The target is the N-terminal region of a bacterial MaoC-like dehydratase domain-containing protein. Its binding site combines a strand bearing acidic side chains, a largely hydrophobic helical patch and the loops around them. The binder is a nanobody, numbered sequentially along its chain like the target. All structures and binding changes described here are computational predictions rather than observations.

Target sequence: MKAMPPLEEITALAGHQFPGGRYKIEHWENYLLTGCTGGEVLPNNMVHPVAMFHVPIRGANTSIAEMFELGQAESDLSIIPEYYDWEMFEPLIEEVTYDITGKIVTAERRQNDLGQTYDWLQFCFEMRTPDNTLSARVTMAWQFTRNLL

Starting nanobody: QVQLVESGGGLVQAGGSLRLSCAASGFTDSDYAIGWYRQAPGKQRELVAAISPERIRYFGDSVKGRFTISRGNAKNTVYLQMNSLSVEDTAVYYCARSDNFPFNLFLPELYNYWGQGTQVTVSS

Computed backbone of the complex, before any changes:
């Protein structure tokens, strides 16, 4: 099996900033997303919250693959999503261009109940309106396993 | 029949903390949203925090960063943790449940069931 990354390479990830960027959720995108949930279009041009699954990552100009590479994932199967925490402070609105930031908040080496080592990475993405109002935040924690059973 | 029972209200000093509980009974389905609203005398009812079945959390402007919301292990209980309380947080706190439109919890008209309320009083 591949040797673990050095601990200092993992802990140094805390505070890593993604490029960031802008994302506009267009009406056609929201229409399709809403339809895929089986729901009806929300009033007042509101965006269906399922958009929080992809918009923050794309809008921060990163990808699942880049996040895997940052944590030095052995494979796609070596990553265990621990949780997603979605926080809404204002409704998301179609045709608004959101400023998106993202970073790694925490990067730690841990052991599970079976004594297996994993690296725990916490990512946080924020969406703001052009007037700098925080509309949404997504925090996700992933386990990067190092000694699979 | 669905019933919502709030508990944990009371008197607390400014800067202190309280934890409110909302216990839901009468339904076995876990696909519902729970919201906390509050109403101070002479003011309109306002959103404090809500949590969807998908665990998307919603927060009112006046409480973001100070309050948090979670579901308990029993899944029939939702907790509102209130930290850094001030006199402006004095209000009756209501628990509410939405079955049909859980994906936009800012709108109080989407809540089907309301509790009796619990008083929170913050003294200086």
């Amino acid at each position: 099996m591949k040797a673990m990354p050095p601990l200092e390479e993992i802990t140094a990830l805390a505070g890593h900033q993604f490029p960031g960027g802008r994302y506009k959720i267009e009406h056609w995108e929201n229409y399709l997303l809403t339809g895929c949930t089986g729901g009806e279009v929300l009033p007042n041009n509101m965006v269906h919250p399922v958009a929080m699954f992809h918009v923050p990552i794309r809008g921060a100009n990163t990808s699942i693959a880049e996040m895997f590479e940052l944590g030095q994932a052995e494979s796609d199967l070596s990553i265990i999503p621990e949780y997603y925490d979605w926080e809404m402070f204002e409704p998301l609105i179609e045709e608004v261009t959101y400023d998106i930031t993202g970073k790694i908040v925490t990067a730690e080496r841990r052991q599970n109940d079976l004594g297996q080592t994993y690296d725990w990475l916490q990512f946080c993405f924020e969406m703001r309106t052009p007037d700098n109002t925080l509309s949404a935040r997504v925090t996700m924690a992933w386990q990067f396993t190092r000694n699979l059973l | 029949q669905v019933q919502l029972v709030e508990s944990g209200g009371g008197l607390v000093q400014a800067g202190g903390s309280l934890r409110l509980s909302c216990a839901a009974s009468g339904f076995t389905d876990s696909d519902y949203a729970i919201g906390w609203y509050r109403q101070a005398p002479g003011k309109q009812r306002e959103l404090v925090a809500a949590i969807s079945p998908e665990r998307i959390r919603y927060f009112g402007d006046s409480v973001k960063g100070r309050f948090t919301i979670s579901r308990g292990n029993a899944k029939n209980t939702v907790y509102l943790q209130m930290n850094s309380l001030s006199v402006e947080d004095t209000a009756v706190y209501y628990c509410a449940r939405s079955d049909n439109f859980p994906f936009n919890l800012f709108l109080p008209e989407l809540y089907n069931y309301w509790g009796q309320g619990t008083q929170v009083t913050v003294s200086s």

At the start, the binder's CDR2 runs along the target strand. R57 makes backbone hydrogen bonds with target W86 and M88, F59 does so with M88, and I56 rests against W86. From CDR3, F103 lies against target L42, H48 and P49, N104 meets M46, and F106 covers the stretch from M88 to P91.

The first variant, R57->K in CDR2, is predicted to be tolerated, ranking about level with the start. Arginine forms salt bridges with target D85 and E87. Lysine keeps the D85 bridge and the backbone pairing but lets go of E87, which suggests that E87 is a dispensable partner here. The starting design remains the incumbent, the best so far and the base for the next edit.

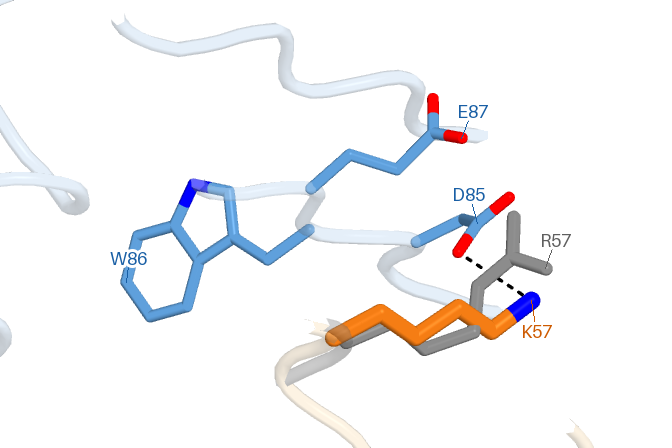
R57->K beside target D85, W86 and E87, with the old side chain in gray, the new one in orange and target residues in blue. Throughout, dashed lines are the polar contacts of just the one model drawn; only those that persist from model to model count as bonds in the text.

With F106->H in CDR3, predicted binding is reduced. Phenylalanine lies against target M88, F89, E90 and P91, whereas the histidine variant cannot be placed reliably on the target. A smaller, more polar ring may be a poor match for this mostly nonpolar surface. F106 stays.

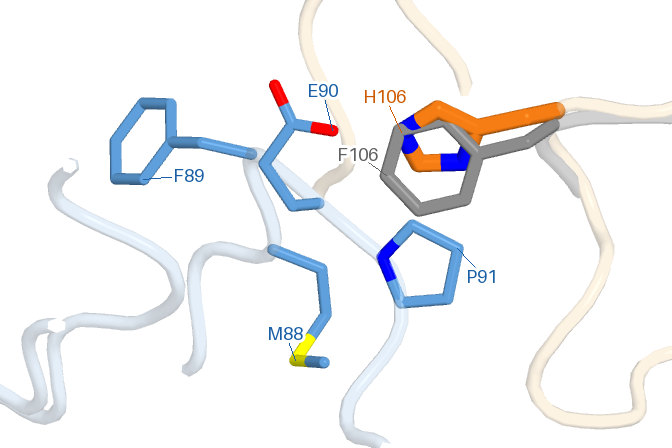
F106->H, overlaid on the earlier design's pose, with target M88, F89, E90 and P91.

R57->V ranks lower than the incumbent. No dependable pose emerges, so its contacts are unknown. Valine is short and uncharged and cannot form arginine's salt bridges with target D85 and E87. Since lysine is tolerated, loss of the positive charge is the likely cost, and R57 is kept.

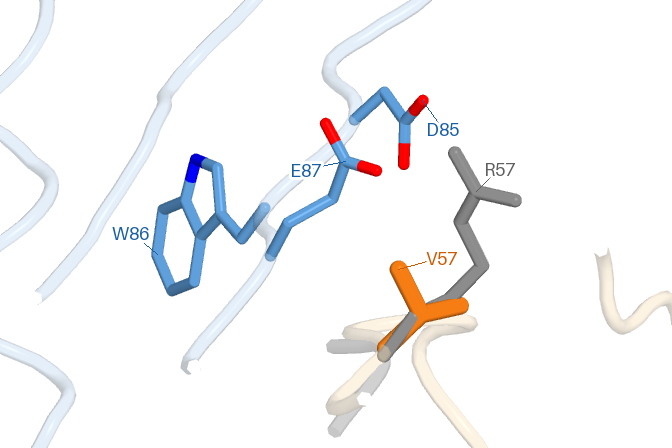
R57->V, overlaid on the earlier design's pose, with target D85, W86 and E87.

Computed binding goes up with P102->N in CDR3. Neither residue holds a steady contact with the target, so the contacts do not explain the gain. Replacing proline frees the backbone and may let the loop settle more comfortably. This variant becomes the incumbent.

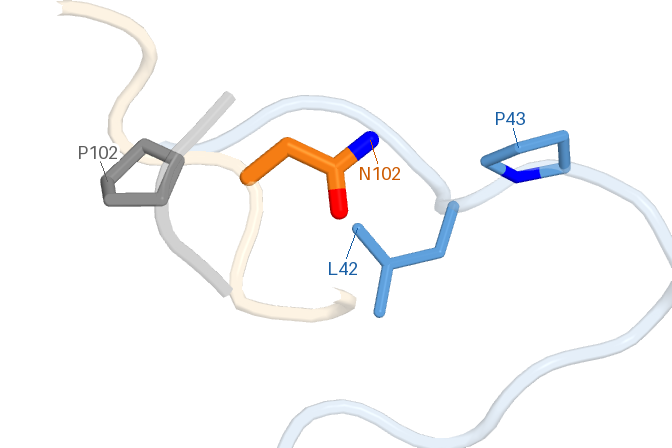
P102->N near target L42 and P43, with the old binder overlaid on the new pose.

At the neighbouring position, F103->G is predicted to be advantageous. The incumbent's phenylalanine sits against target H48 and P49, while glycine only grazes these and L42. Elsewhere, binder R57 stops leaning on target E87. A gain despite less contact suggests that the ring is awkward to accommodate, or that the loop benefits from glycine's flexibility. G103 is carried forward with N102.

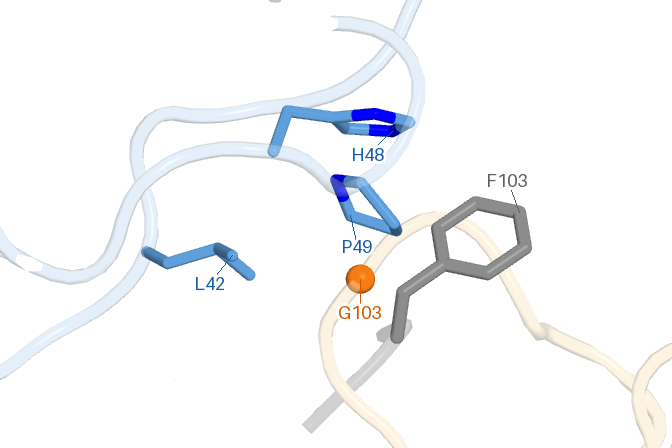
F103->G with target L42, H48 and P49.

L107->Y, further along CDR3, makes predicted binding weaker. Leucine nestles against target P43 and M46. Tyrosine keeps M46, loses P43 and adds a hydrogen bond to N44, while binder R57 regains its packing against target E87. The new hydrogen bond, which must compete with water, may not repay the loss of leucine's nonpolar fit. The incumbent keeps L107.

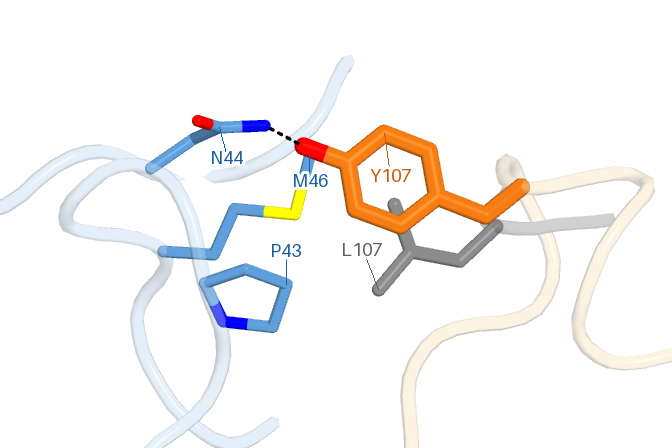
L107->Y with target P43, N44 and M46.

For F101->P in CDR3, predicted binding is improved. Neither residue engages the target consistently in this comparison, but contacts appear elsewhere: binder I56 reaches target F53, and binder N102 hydrogen bonds to the backbone of target T37. Proline restricts the backbone and plausibly holds the loop in a shape that suits the site. P101 joins the incumbent.

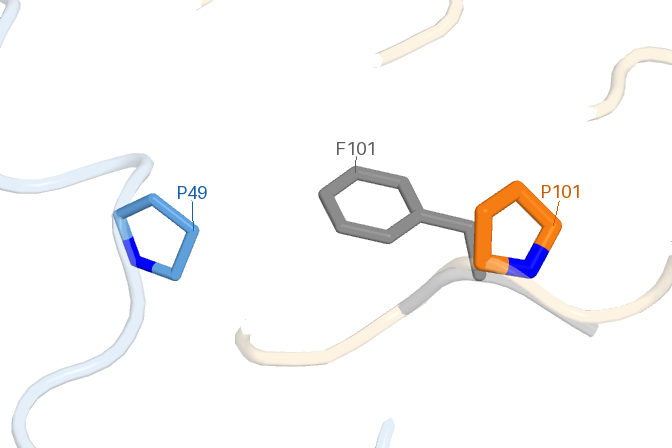
F101->P with target P49.

The CDR3 edit P108->E ranks higher. Position 108 has no persistent target contact before or after, so the effect appears indirect. In CDR2, E54 now lies against target V50 and F53, and I56 adds V50. Meanwhile binder Y58 leaves target M88, F59 leaves E87, and N102 loses its hydrogen bond to T37. The binder may be shifting toward the hydrophobic helical patch, though it is unclear whether removing proline or adding glutamate is responsible. E108 is carried forward.

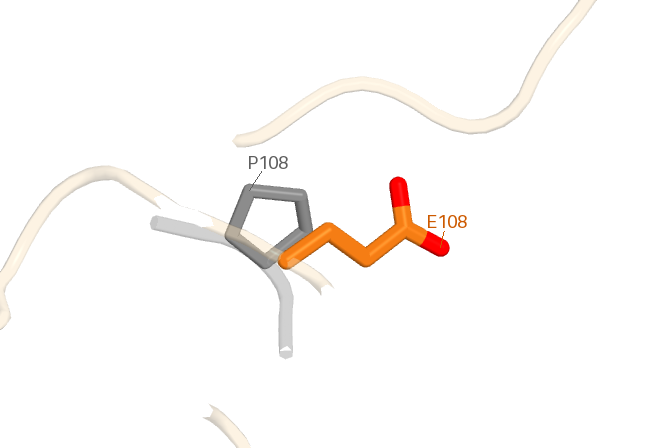
P108->E, with no target residue near enough to be drawn.

Computed binding goes down sharply with F106->M. In the incumbent, the ring touches target M46, M88, E90 and P91, while the methionine variant yields no trustworthy pose. Methionine is nonpolar but flexible, so hydrophobicity alone seems insufficient and a flat, rigid ring probably matters. The edit is dropped.

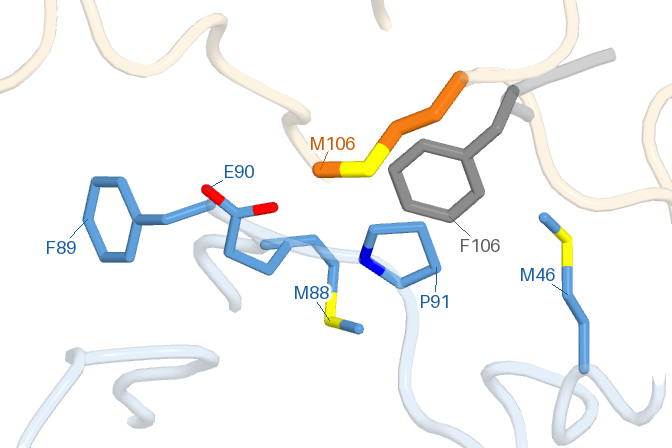
F106->M with target M46, M88, F89, E90 and P91.

P101->N is predicted to be damaging. In the current incumbent, P101 has come to rest against target G38 and G39, and its backbone hydrogen bonds to T37 and H48. Asparagine maintains none of this. Binder E54 also loses target V50 and F53, and I56 loses P49, although binder Y58, F59 and N104 recover contacts with M88, E87 and M46, respectively. This fits the idea that proline shapes CDR3 and thereby influences how the whole binder sits. P101 stays.

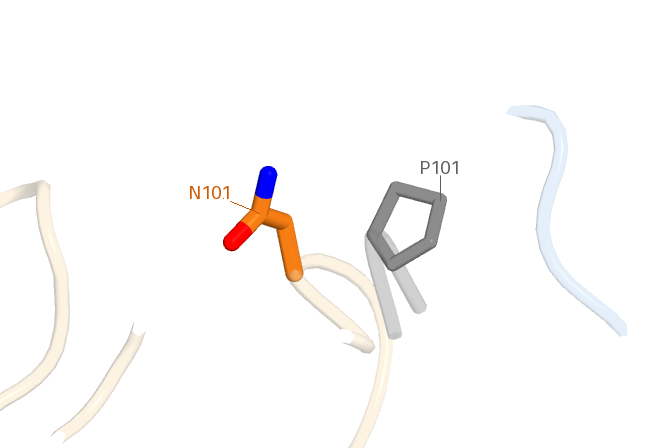
P101->N, with the old binder overlaid on the new pose and no target residue near enough to be drawn.

With G103->Y, predicted binding is much weaker. Glycine brushes target L42, H48 and P49, and tyrosine, for all its size, only skims P49. CDR2 contacts change too: E54 and I56 lose target V50, Y58 trades F89 for P49 and M88, and F59 regains E87. Both aromatic residues tried here fare worse than glycine, suggesting a need for minimal bulk or a flexible backbone. G103 is retained.

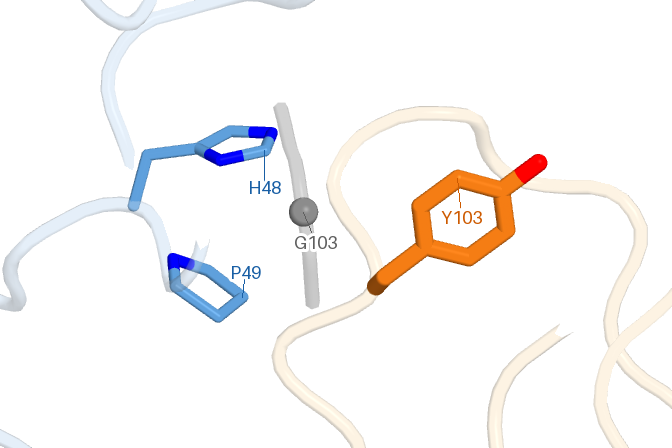
G103->Y with target H48 and P49.

I56->L in CDR2 ranks far lower. Isoleucine sits among target P49, V50, F53, W86 and M88, spanning the helical patch and the strand. The leucine variant has no reliable placement to compare. Because the two side chains are isomers, shape is the likely issue, with isoleucine's branch next to the backbone perhaps suiting both this niche and an extended chain. The incumbent is unchanged.

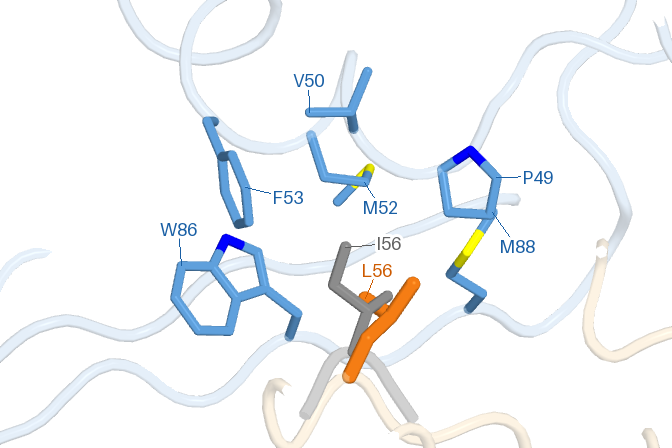
I56->L with target P49, V50, M52, F53, W86 and M88.

Predicted binding is reduced by N102->F. Asparagine now rests against target L42, whereas phenylalanine meets T37 instead. Next to it, binder P101 loses its backbone hydrogen bonds to target T37 and H48 and its contact with G38. The larger ring appears to win its own contact by dislodging its neighbour, and N102 is kept.

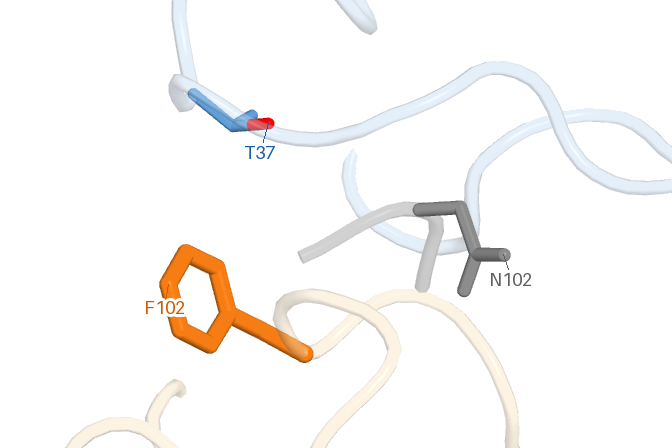
N102->F with target T37, the old binder overlaid on the new pose.

F106->L is predicted to be severely damaging. The edit removes the ring that lies on target M46, M88, E90 and P91, and the resulting pose is too uncertain to read. Leucine, like methionine, offers a nonpolar surface without a flat face. Taken with histidine, this suggests that the site prefers a side chain that is both aromatic and hydrophobic. F106 remains.

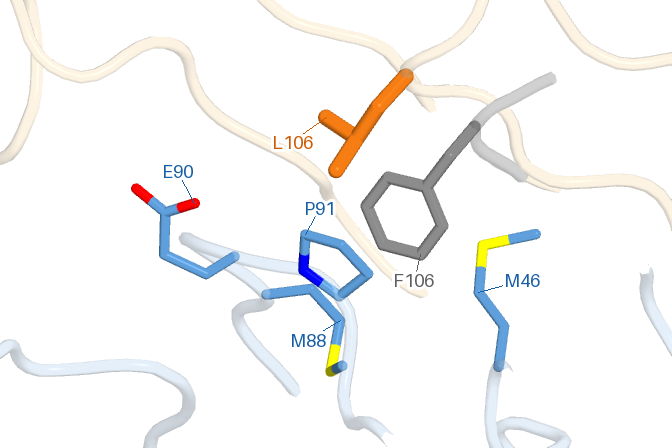
F106->L with target M46, M88, E90 and P91.

For R57->L, computed binding goes down steeply. The incumbent's arginine forms a salt bridge with target D85 while its backbone pairs with W86 and M88. The leucine variant cannot be positioned with confidence. Leucine could in principle make the same backbone bonds, so, as with valine, the missing charge is the simplest explanation. The edit is not kept.

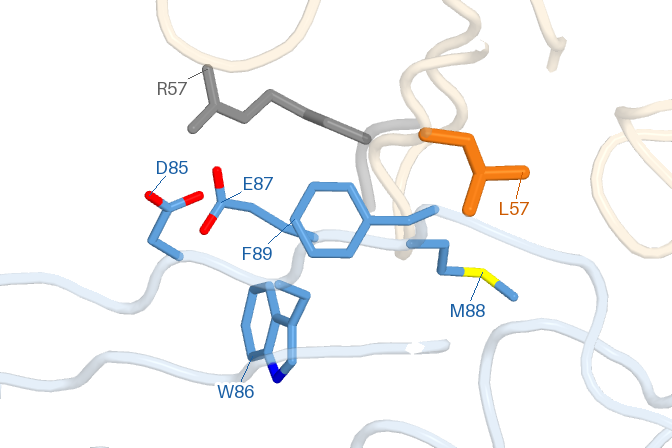
R57->L, overlaid on the earlier design's pose, with target D85, W86, E87, M88 and F89.

The best design of the series carries F101->P, P102->N, F103->G and P108->E, all in CDR3. It ranks far higher than the start, and its interface is predicted with confidence.

Final nanobody: QVQLVESGGGLVQAGGSLRLSCAASGFTDSDYAIGWYRQAPGKQRELVAAISPERIRYFGDSVKGRFTISRGNAKNTVYLQMNSLSVEDTAVYYCARSDNPNGNLFLEELYNYWGQGTQVTVSS

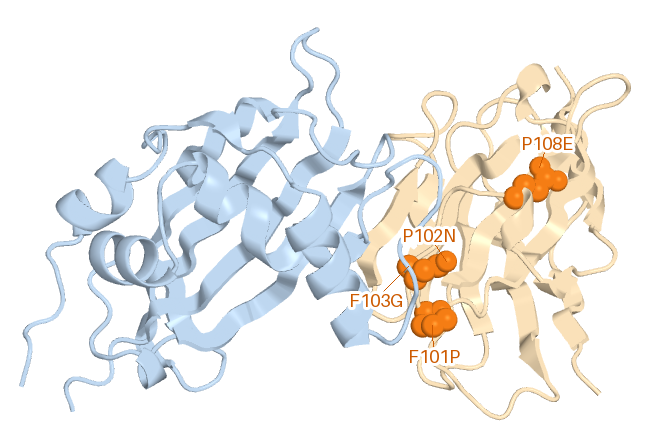
The whole final complex, with the target in pale blue, the binder in pale orange and the side chains that differ from the start as orange spheres.

Against this target, the predictions favor a CDR2 that pairs its backbone with target W86 and M88 through binder positions 57 and 59. Position 57 wants a positive side chain facing target D85: arginine serves, lysine is tolerated in the starting design, and valine and leucine are disfavored. Position 56 wants isoleucine in the hydrophobic niche between the target's helical patch and strand, where even leucine is predicted to be very costly.

In CDR3, the predictions favor phenylalanine at 106, against target M46, M88, E90 and P91, and leucine over tyrosine at 107, against target P43 and M46. The other preferences seem to concern loop shape: proline at 101 beside target T37 to G39, small polar asparagine at 102, glycine at 103, and glutamate over proline at 108, away from direct contact. The changes to avoid are aromatic bulk at binder positions 101 to 103, loss of the charge at 57, and swapping I56 or F106 for side chains that merely resemble them.